The target is a cupin domain-containing protein from Chryseobacterium.

Target sequence: MSTSINNYIVKTEQKEWQPLIEKGIHYEGIFVKSLKFDPEQNRSTTILLKFEPGASYPYHNHPAGEELFILEGDAVIAGGNLKKGDYLYTPPSFKHSVTSENGCIILFIVPEEVEIL

Starting minibinder sequence: SIREMTGKELIEYLFKDPKRQKLLKKYMPKFYDKYFKGMSKKEMKKAIKKLPKEDYELFIDMLRDALLSEEALQ

Folding the sequences together gives this model.
């Protein structure tokens, strides 16, 4: 069996942004690129999200926590301001929302499915 | 400060300004649809009083988050 690094490389610039739709709910102004798909969960566990200016993702929990990194722009999470180059880990049960005043692109690592509250 | 407000204080603060009330749908749409959909200000106040304990505590946490987030945006 041949294993090539090209099986694991994701050229994000060659992917198109898709509307964020979760369980039939369209999150207006938020777009996604899938980076790592987990076939056991049937979901992407690593994604890029793009927030248009003023877009908001509602109050939610990550049962296994969440890691994120701000690639572009700004975000407000739990009253904290984040900008390009900032990293955040939220432990399990640390609930929050995400809003971007000027728009942003965020890398998210979400080991388990989000819980909307 | 919003971080130090009690649940009662947060609710009072919410209802002093109609613009803050719009935040409920923005930040907690699922909770809003379940408990507040189509309600007037008076009806929402009454509904909050009737919330089960766990839902009341969740509401206060969500409201604090929404208000802190809006403060940070200003």
């Amino acid at each position: 069996m041949s294993t090539s690094i090209n099986n694991y490389i994701v050229k994000t610039e060659q992917k198109e942004w898709q509307p964020l739709i979760e369980k039939g709910i369209h999150y207006e102004g938020i777009f996604v690129k899938s980076l790592k798909f987990d076939p056991e969960q049937n979901r992407s566990t690593t994604i890029l999200l793009k927030f248009e200016p003023g877009a908001s993702y509602p109050y939610h929990n990550h049962p296994a926590g969440e890691e994120l990194f701000i690639l572009e722009g700004d975000a407000v999470i739990a009253g904290g301001n984040l900008k390009k180059g900032d990293y955040l880990y939220t432990p399990p049960s640390f609930k929050h929302s995400v809003t971007s005043e000027n728009g942003c692109i965020i890398l998210f690592i979400v080991p388990e499915e989000v819980e909307i509250l | 400060s919003i971080r130090e407000m009690t649940g009662k204080e947060l609710i009072e603060y919410l209802f002093k300004d109609p613009k803050r009330q719009k935040l409920l749908k923005k930040y907690m749409p699922k909770f809003y649809d379940k408990y507040f959909k189509g309600m007037s200000k008076k009806e929402m106040k009454k509904a909050i009083k009737k919330l089960p304990k766990e839902d009341y505590e969740l509401f206060i946490d969500m409201l604090r988050d929404a208000l802190l987030s809006e403060e940070a945006l200003q």

Every structure and outcome here reflects a computed view of the interface, and none is a laboratory measurement.

Round 1. Is the S69T variant expected to outperform the starting design at binding?

Prediction: Yes, it outperforms, and becomes the incumbent. The starting binder has no reliable placement on the target, whereas T69, in binder helix 5, rests against the target's strand residues V76 and T99. Threonine adds a methyl group to serine, which plausibly gives the helix a better fit to these branched side chains.

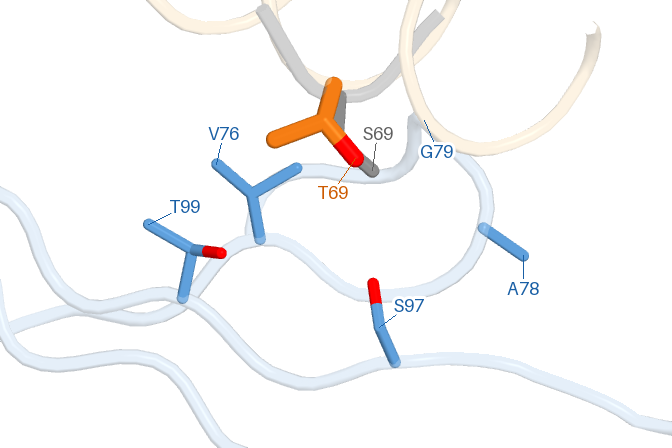
S69T near target V76, A78, G79, S97 and T99, with the old side chain gray, the new one orange and target residues blue. These views use one predicted model apiece and draw its polar contacts as dashes; the text follows the consensus of the predictions, so the two can differ.

Round 2. Evaluate K26R: is it modelled as a better, worse or equivalent binder?

Prediction: Better binder, and the mutation is kept. K26, in helix 2, has no lasting contact with the target, while R26 hydrogen-bonds to the backbone of target G54. Arginine's reach and multiple donor groups may make that bond easier to form.

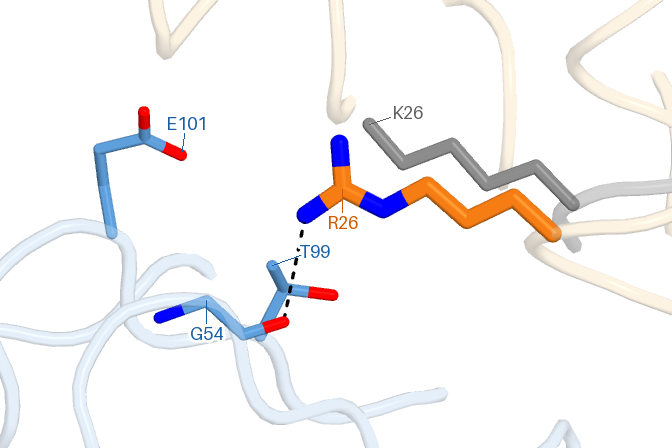
K26R with target G54, T99 and E101.

Round 3. True or false: Y27F+K45L is predicted to cost the binder some binding.

Prediction: False; it gains binding, and both mutations carry forward. In helix 2, Y27 lies against target T99, whereas F27, lacking the hydroxyl, only grazes target S56 and T99. Position 45, in helix 4, makes no consistent contact before or after. The contacts do not explain the gain, and neither mutation can be credited alone.

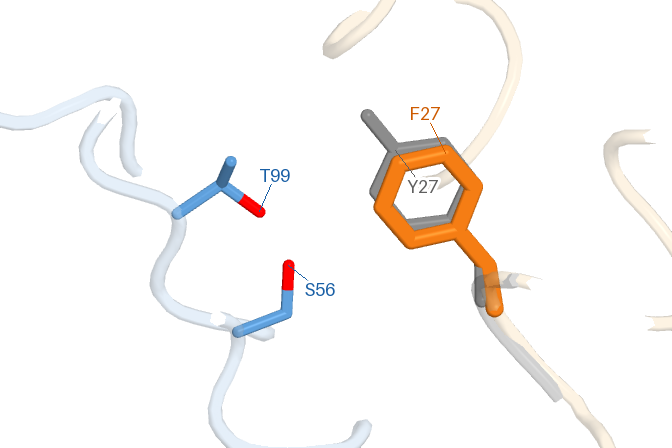
Y27F beside target S56 and T99.

Round 4. Should R3L+D61E be expected to outperform the incumbent?

Prediction: No, they perform alike, so the incumbent stays. Leucine at loop position 3 gives up arginine's hydrogen bond to the backbone of target A78. In helix 5, the longer E61 keeps aspartate's contact with target Y59, adds a hydrogen bond to it and forms a salt bridge with target K95. Loss and gain may cancel, or neither may matter much.

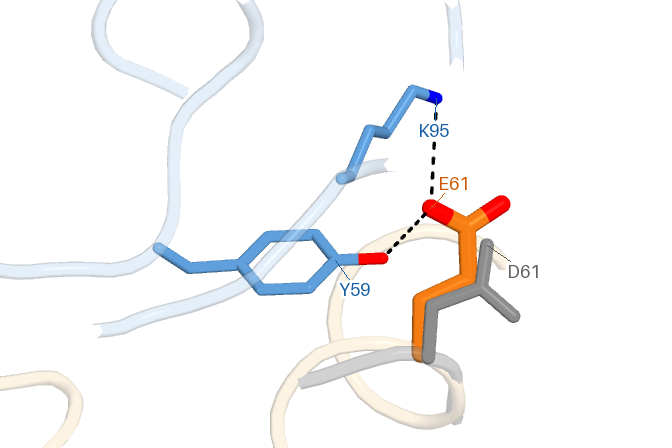
D61E with target Y59 and K95.

Round 5. Evaluate Y13K+Q21E: is predicted binding better, worse or equivalent?

Prediction: Better, and both mutations are kept. Neither position 13 in helix 1 nor position 21 in helix 2 engages the target in either design. Elsewhere, binder R26 gains a hydrogen bond to target S56, and binder F27 gains a main-chain hydrogen bond with target Y59 and contact with S97. Binder D61 eases away from target Y59. The effect seems indirect, perhaps through a reseating of helix 2.

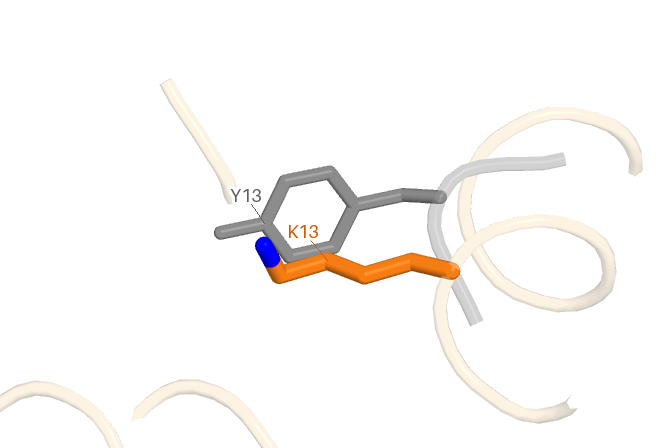
Y13K, with no target residue near enough to draw.

Round 6. True or false: K16A would weaken the modelled binding.

Prediction: False; binding is retained, though without a gain the incumbent stands. Neither lysine nor alanine at this helix 1 position holds a contact with the target, which fits the lack of effect.

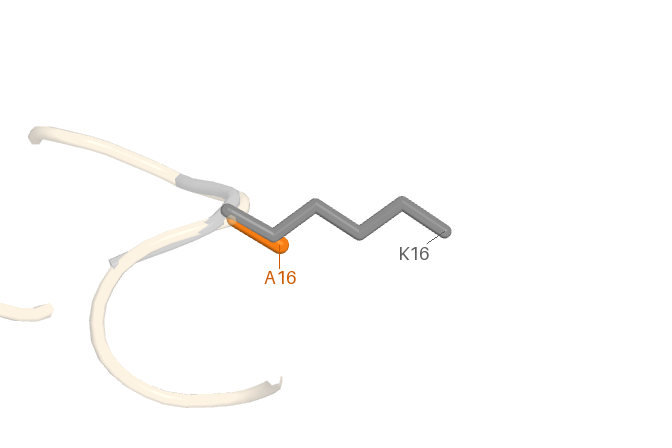
K16A, with no target residue within drawing range.

Round 7. Is D65F predicted to bind better than the incumbent?

Prediction: No, it underperforms by a wide margin and is dropped. D65, in helix 5, nestles against target Y59 and H96 and hydrogen-bonds to both the backbone and side chain of target S97. With F65, the binder can no longer be placed reliably. Phenylalanine cannot accept those bonds, and its ring is probably too bulky for the site.

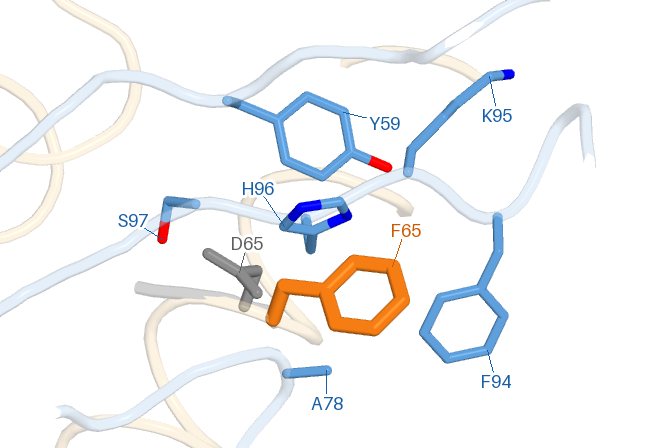
D65F among target Y59, A78, F94, K95, H96 and S97.

Round 8. Evaluate R26G+L58A: better, worse or equivalent in computed binding?

Prediction: Far worse, and the pair is discarded. G26 loses arginine's hydrogen bonds to target G54 and S56 and merely brushes target P58. In helix 5, A58 loses leucine's contacts with target Y59 and L117, although binder M62 now meets L117. Both mutations strip away interacting side chains, and glycine may also loosen helix 2, so the blame cannot be apportioned.

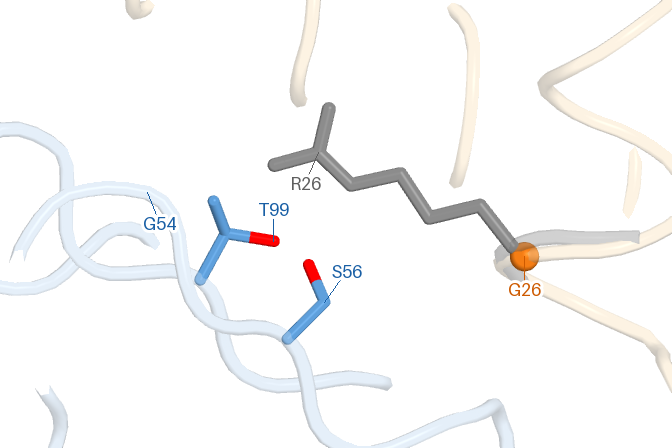
R26G with target G54, S56 and T99.

Round 9. True or false: K16A+L24M+F27L+A47V is expected to cost some binding.

Prediction: False; it gains binding, and all four mutations join the incumbent. Positions 16, 24 and 47, in helices 1, 2 and 4, have no persistent target contact before or after. L27 keeps the main-chain hydrogen bond with target Y59 but loses phenylalanine's contact with target S97. K16A alone is neutral in round 6, which points toward the other mutations, but the contacts reveal no cause.

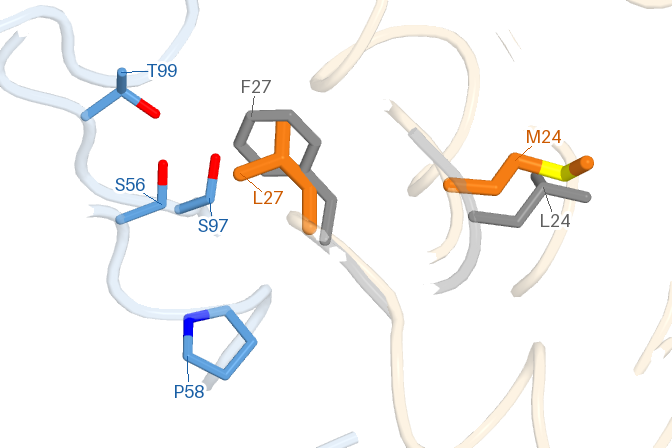
F27L and L24M with target S56, P58, S97 and T99.

Round 10. Does L27K outperform the incumbent in modelled binding?

Prediction: No, it underperforms severely, and L27 stays. K27 retains the main-chain bond with target Y59, adds hydrogen bonds to target S97 and T99, and presses against S97. Extra contacts need not help: confining a charged group at an interface removes water from it, and these neutral partners may not repay that cost.

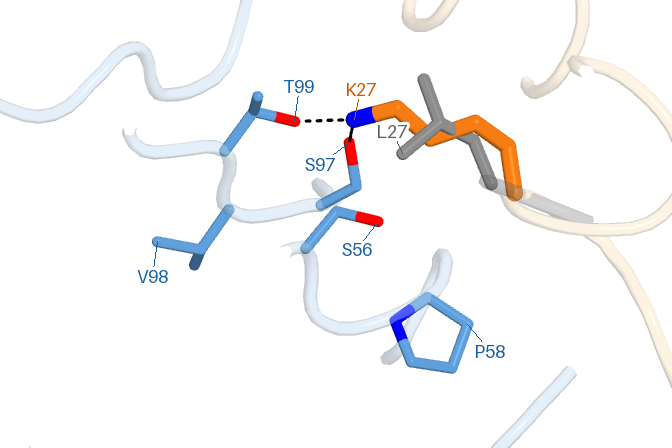
L27K near target S56, P58, S97, V98 and T99.

Round 11. Evaluate D61W+L73Q: is it predicted to be a better, worse or equivalent binder?

Prediction: A much worse binder, so neither mutation is kept. D61 only skims target Y59, while W61 lies against Y59 and K95. In helix 5, Q73 keeps leucine's contact with target V76 and adds a hydrogen bond to target T99. Other contacts appear, but binder R3, L58 and D65 lose those with target A78, Y59 and H96, respectively. The large indole may displace the helix, or polar glutamine may suit the valine poorly.

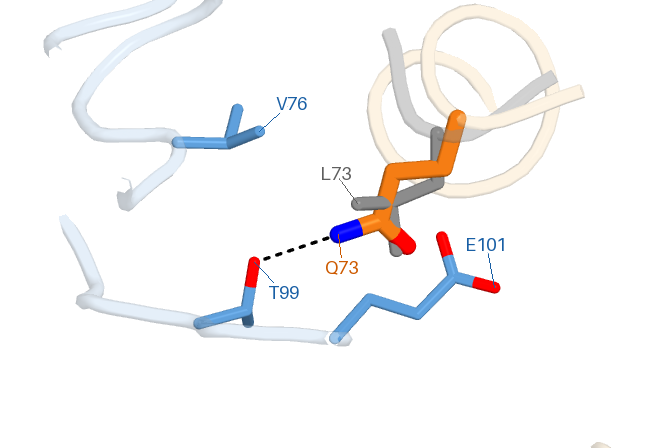
L73Q with target V76, T99 and E101.

Round 12. True or false: F31W+A72I would reduce the computed binding.

Prediction: True, binding is lost, and the incumbent stays. Position 31, in helix 3, only grazes target L117 with either ring. In helix 5, I72 keeps alanine's contacts with target V76 and G79 and also reaches N81. Binder R3 and L68 gain contacts with target G79, but binder L58 leaves target Y59 and L117, and binder L73 leaves target V76. Added bulk at either site may tilt helix 5.

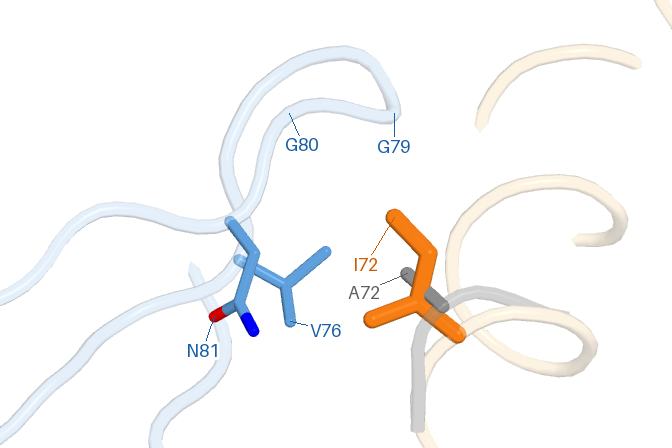
A72I beside target V76, G79, G80 and N81.

Round 13. Is P29V expected to outperform the incumbent at binding?

Prediction: No, it underperforms and is set aside. Either residue at this helix 3 position sits against target P58, and the variant even gains a main-chain hydrogen bond between binder F31 and target L117. The contacts leave the decline unexplained, though proline's rigidity may help shape the junction of helices 2 and 3.

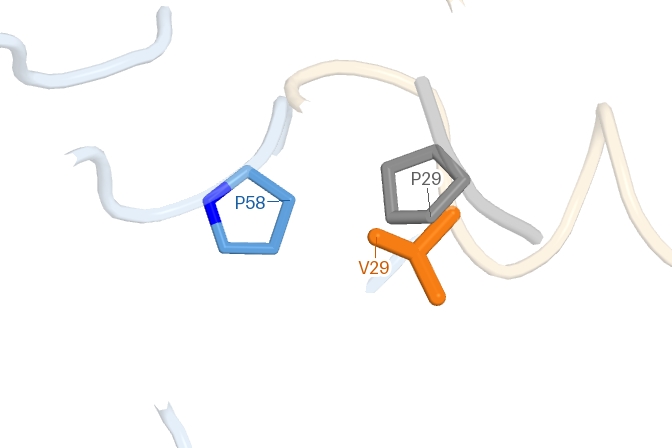
P29V next to target P58.

Round 14. Evaluate L45K+D61E+D65E+T69E: is modelled binding better, worse or equivalent?

Prediction: Far worse, and all four mutations are rejected. The binder has no dependable placement. In the incumbent, L45 makes no regular contact and D61 only a faint one, while D65 bonds to target S97 and T69 fits against target V76 and T99. The likelier culprits are therefore an overlong acid at 65 and a new charge at 69, though neither is isolated here.

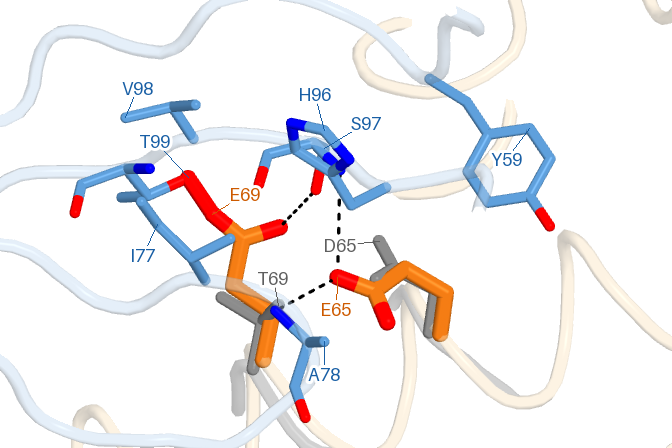
D65E and T69E with target Y59, I77, A78, H96, S97, V98 and T99.

Round 15. True or false: R3Q+A72P is predicted to sacrifice some binding.

Prediction: True, binding is lost, and the pair is dropped. Q3 lacks arginine's bond to the backbone of target A78. P72 stays against target V76 but trades G79 for N81. Despite some new contacts elsewhere, binder R26, L58 and T69 part from target G54, L117 and V76, respectively. Since round 4 tolerates losing R3, proline distorting helix 5 is a reasonable but unproven explanation.

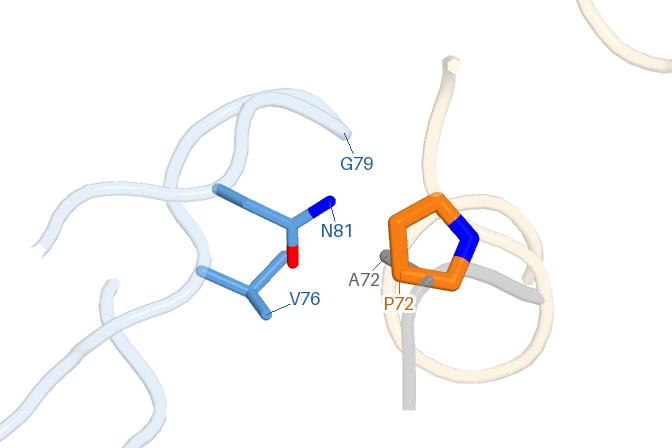
A72P with target V76, G79 and N81.

Round 16. Does R26K outperform the incumbent in predicted binding?

Prediction: No, they perform alike, and R26 remains. Lysine now bonds to the backbone of target G54 and rests on S56, losing only the hydrogen bond to S56, which appears dispensable. Lysine makes no such contacts in round 2, so the intervening mutations may have positioned helix 2 to let either basic residue serve.

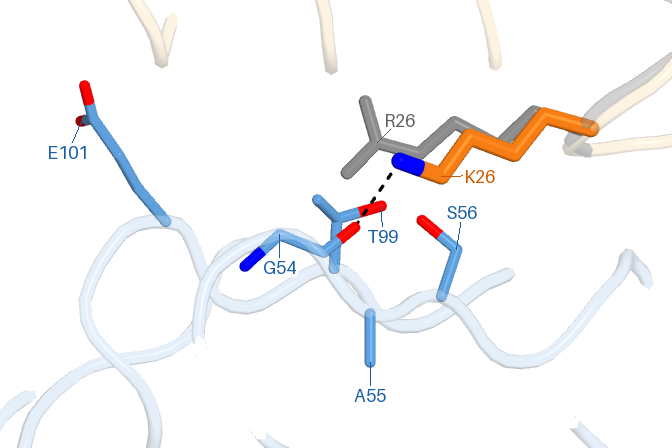
R26K near target G54, A55, S56, T99 and E101.

Round 17. Evaluate L73K: is the expected binding better, worse or equivalent?

Prediction: Worse, and L73 is retained. Leucine leans on target V76, whereas lysine leaves it and makes only glancing contact with target T99 and E101. The nearby acid apparently does not make up for the lost hydrophobic contact.

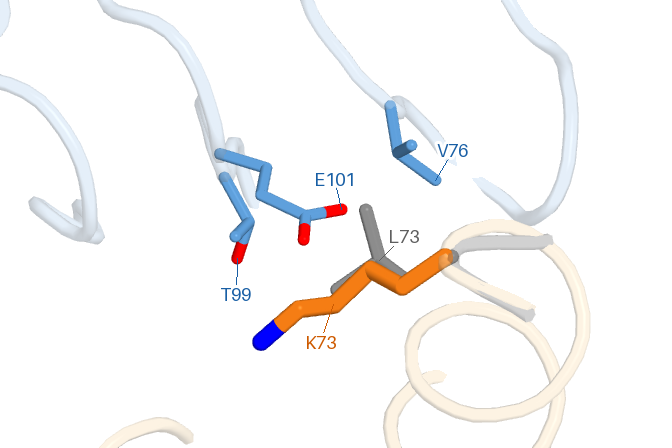
L73K with target V76, T99 and E101.

The best design overall comes from round 9 and carries Y13K+K16A+Q21E+L24M+K26R+Y27L+K45L+A47V+S69T. It is predicted to bind far better than the start, with a confidently modelled interface.

Final sequence: SIREMTGKELIEKLFADPKREKLMKRLMPKFYDKYFKGMSKKEMLKVIKKLPKEDYELFIDMLRDALLTEEALQ

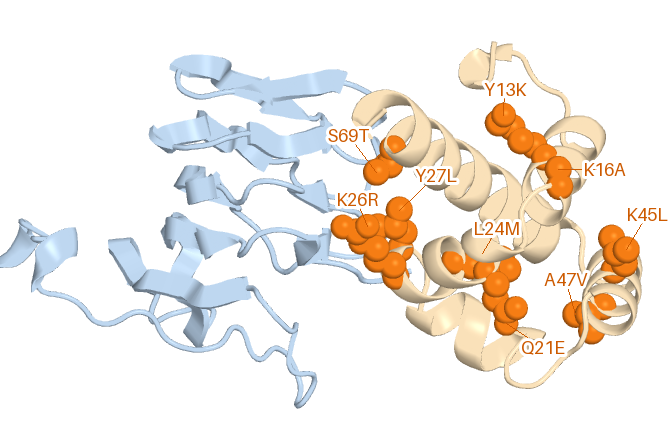
The final complex, with the target pale blue, the binder pale orange and side chains that differ from the start as orange spheres.

The predictions favor a binder whose helix 5 combines a short polar anchor with close, mostly nonpolar packing. D65 supplies the anchor, bonding to target S97 beside Y59 and H96. Binder L58 and M62 cover target Y59, with L58 also reaching L117, and binder L68 meets target A78. Around target V76, the favored binder residues are threonine at 69, a small alanine at 72 and hydrophobic leucine at 73.

In helices 2 and 3, the predictions favor a long basic residue at 26 for the backbone of target G54, an uncharged residue such as leucine at 27, whose main chain pairs with target Y59, and proline at 29 against target P58. They disfavor phenylalanine at 65, lysine at 27 or 73, and valine at 29. On the weaker evidence of combined mutations, they also discourage truncating 26 and 58, tryptophan at 31 or 61, glutamate at 65 and 69, and bulk or proline at 72.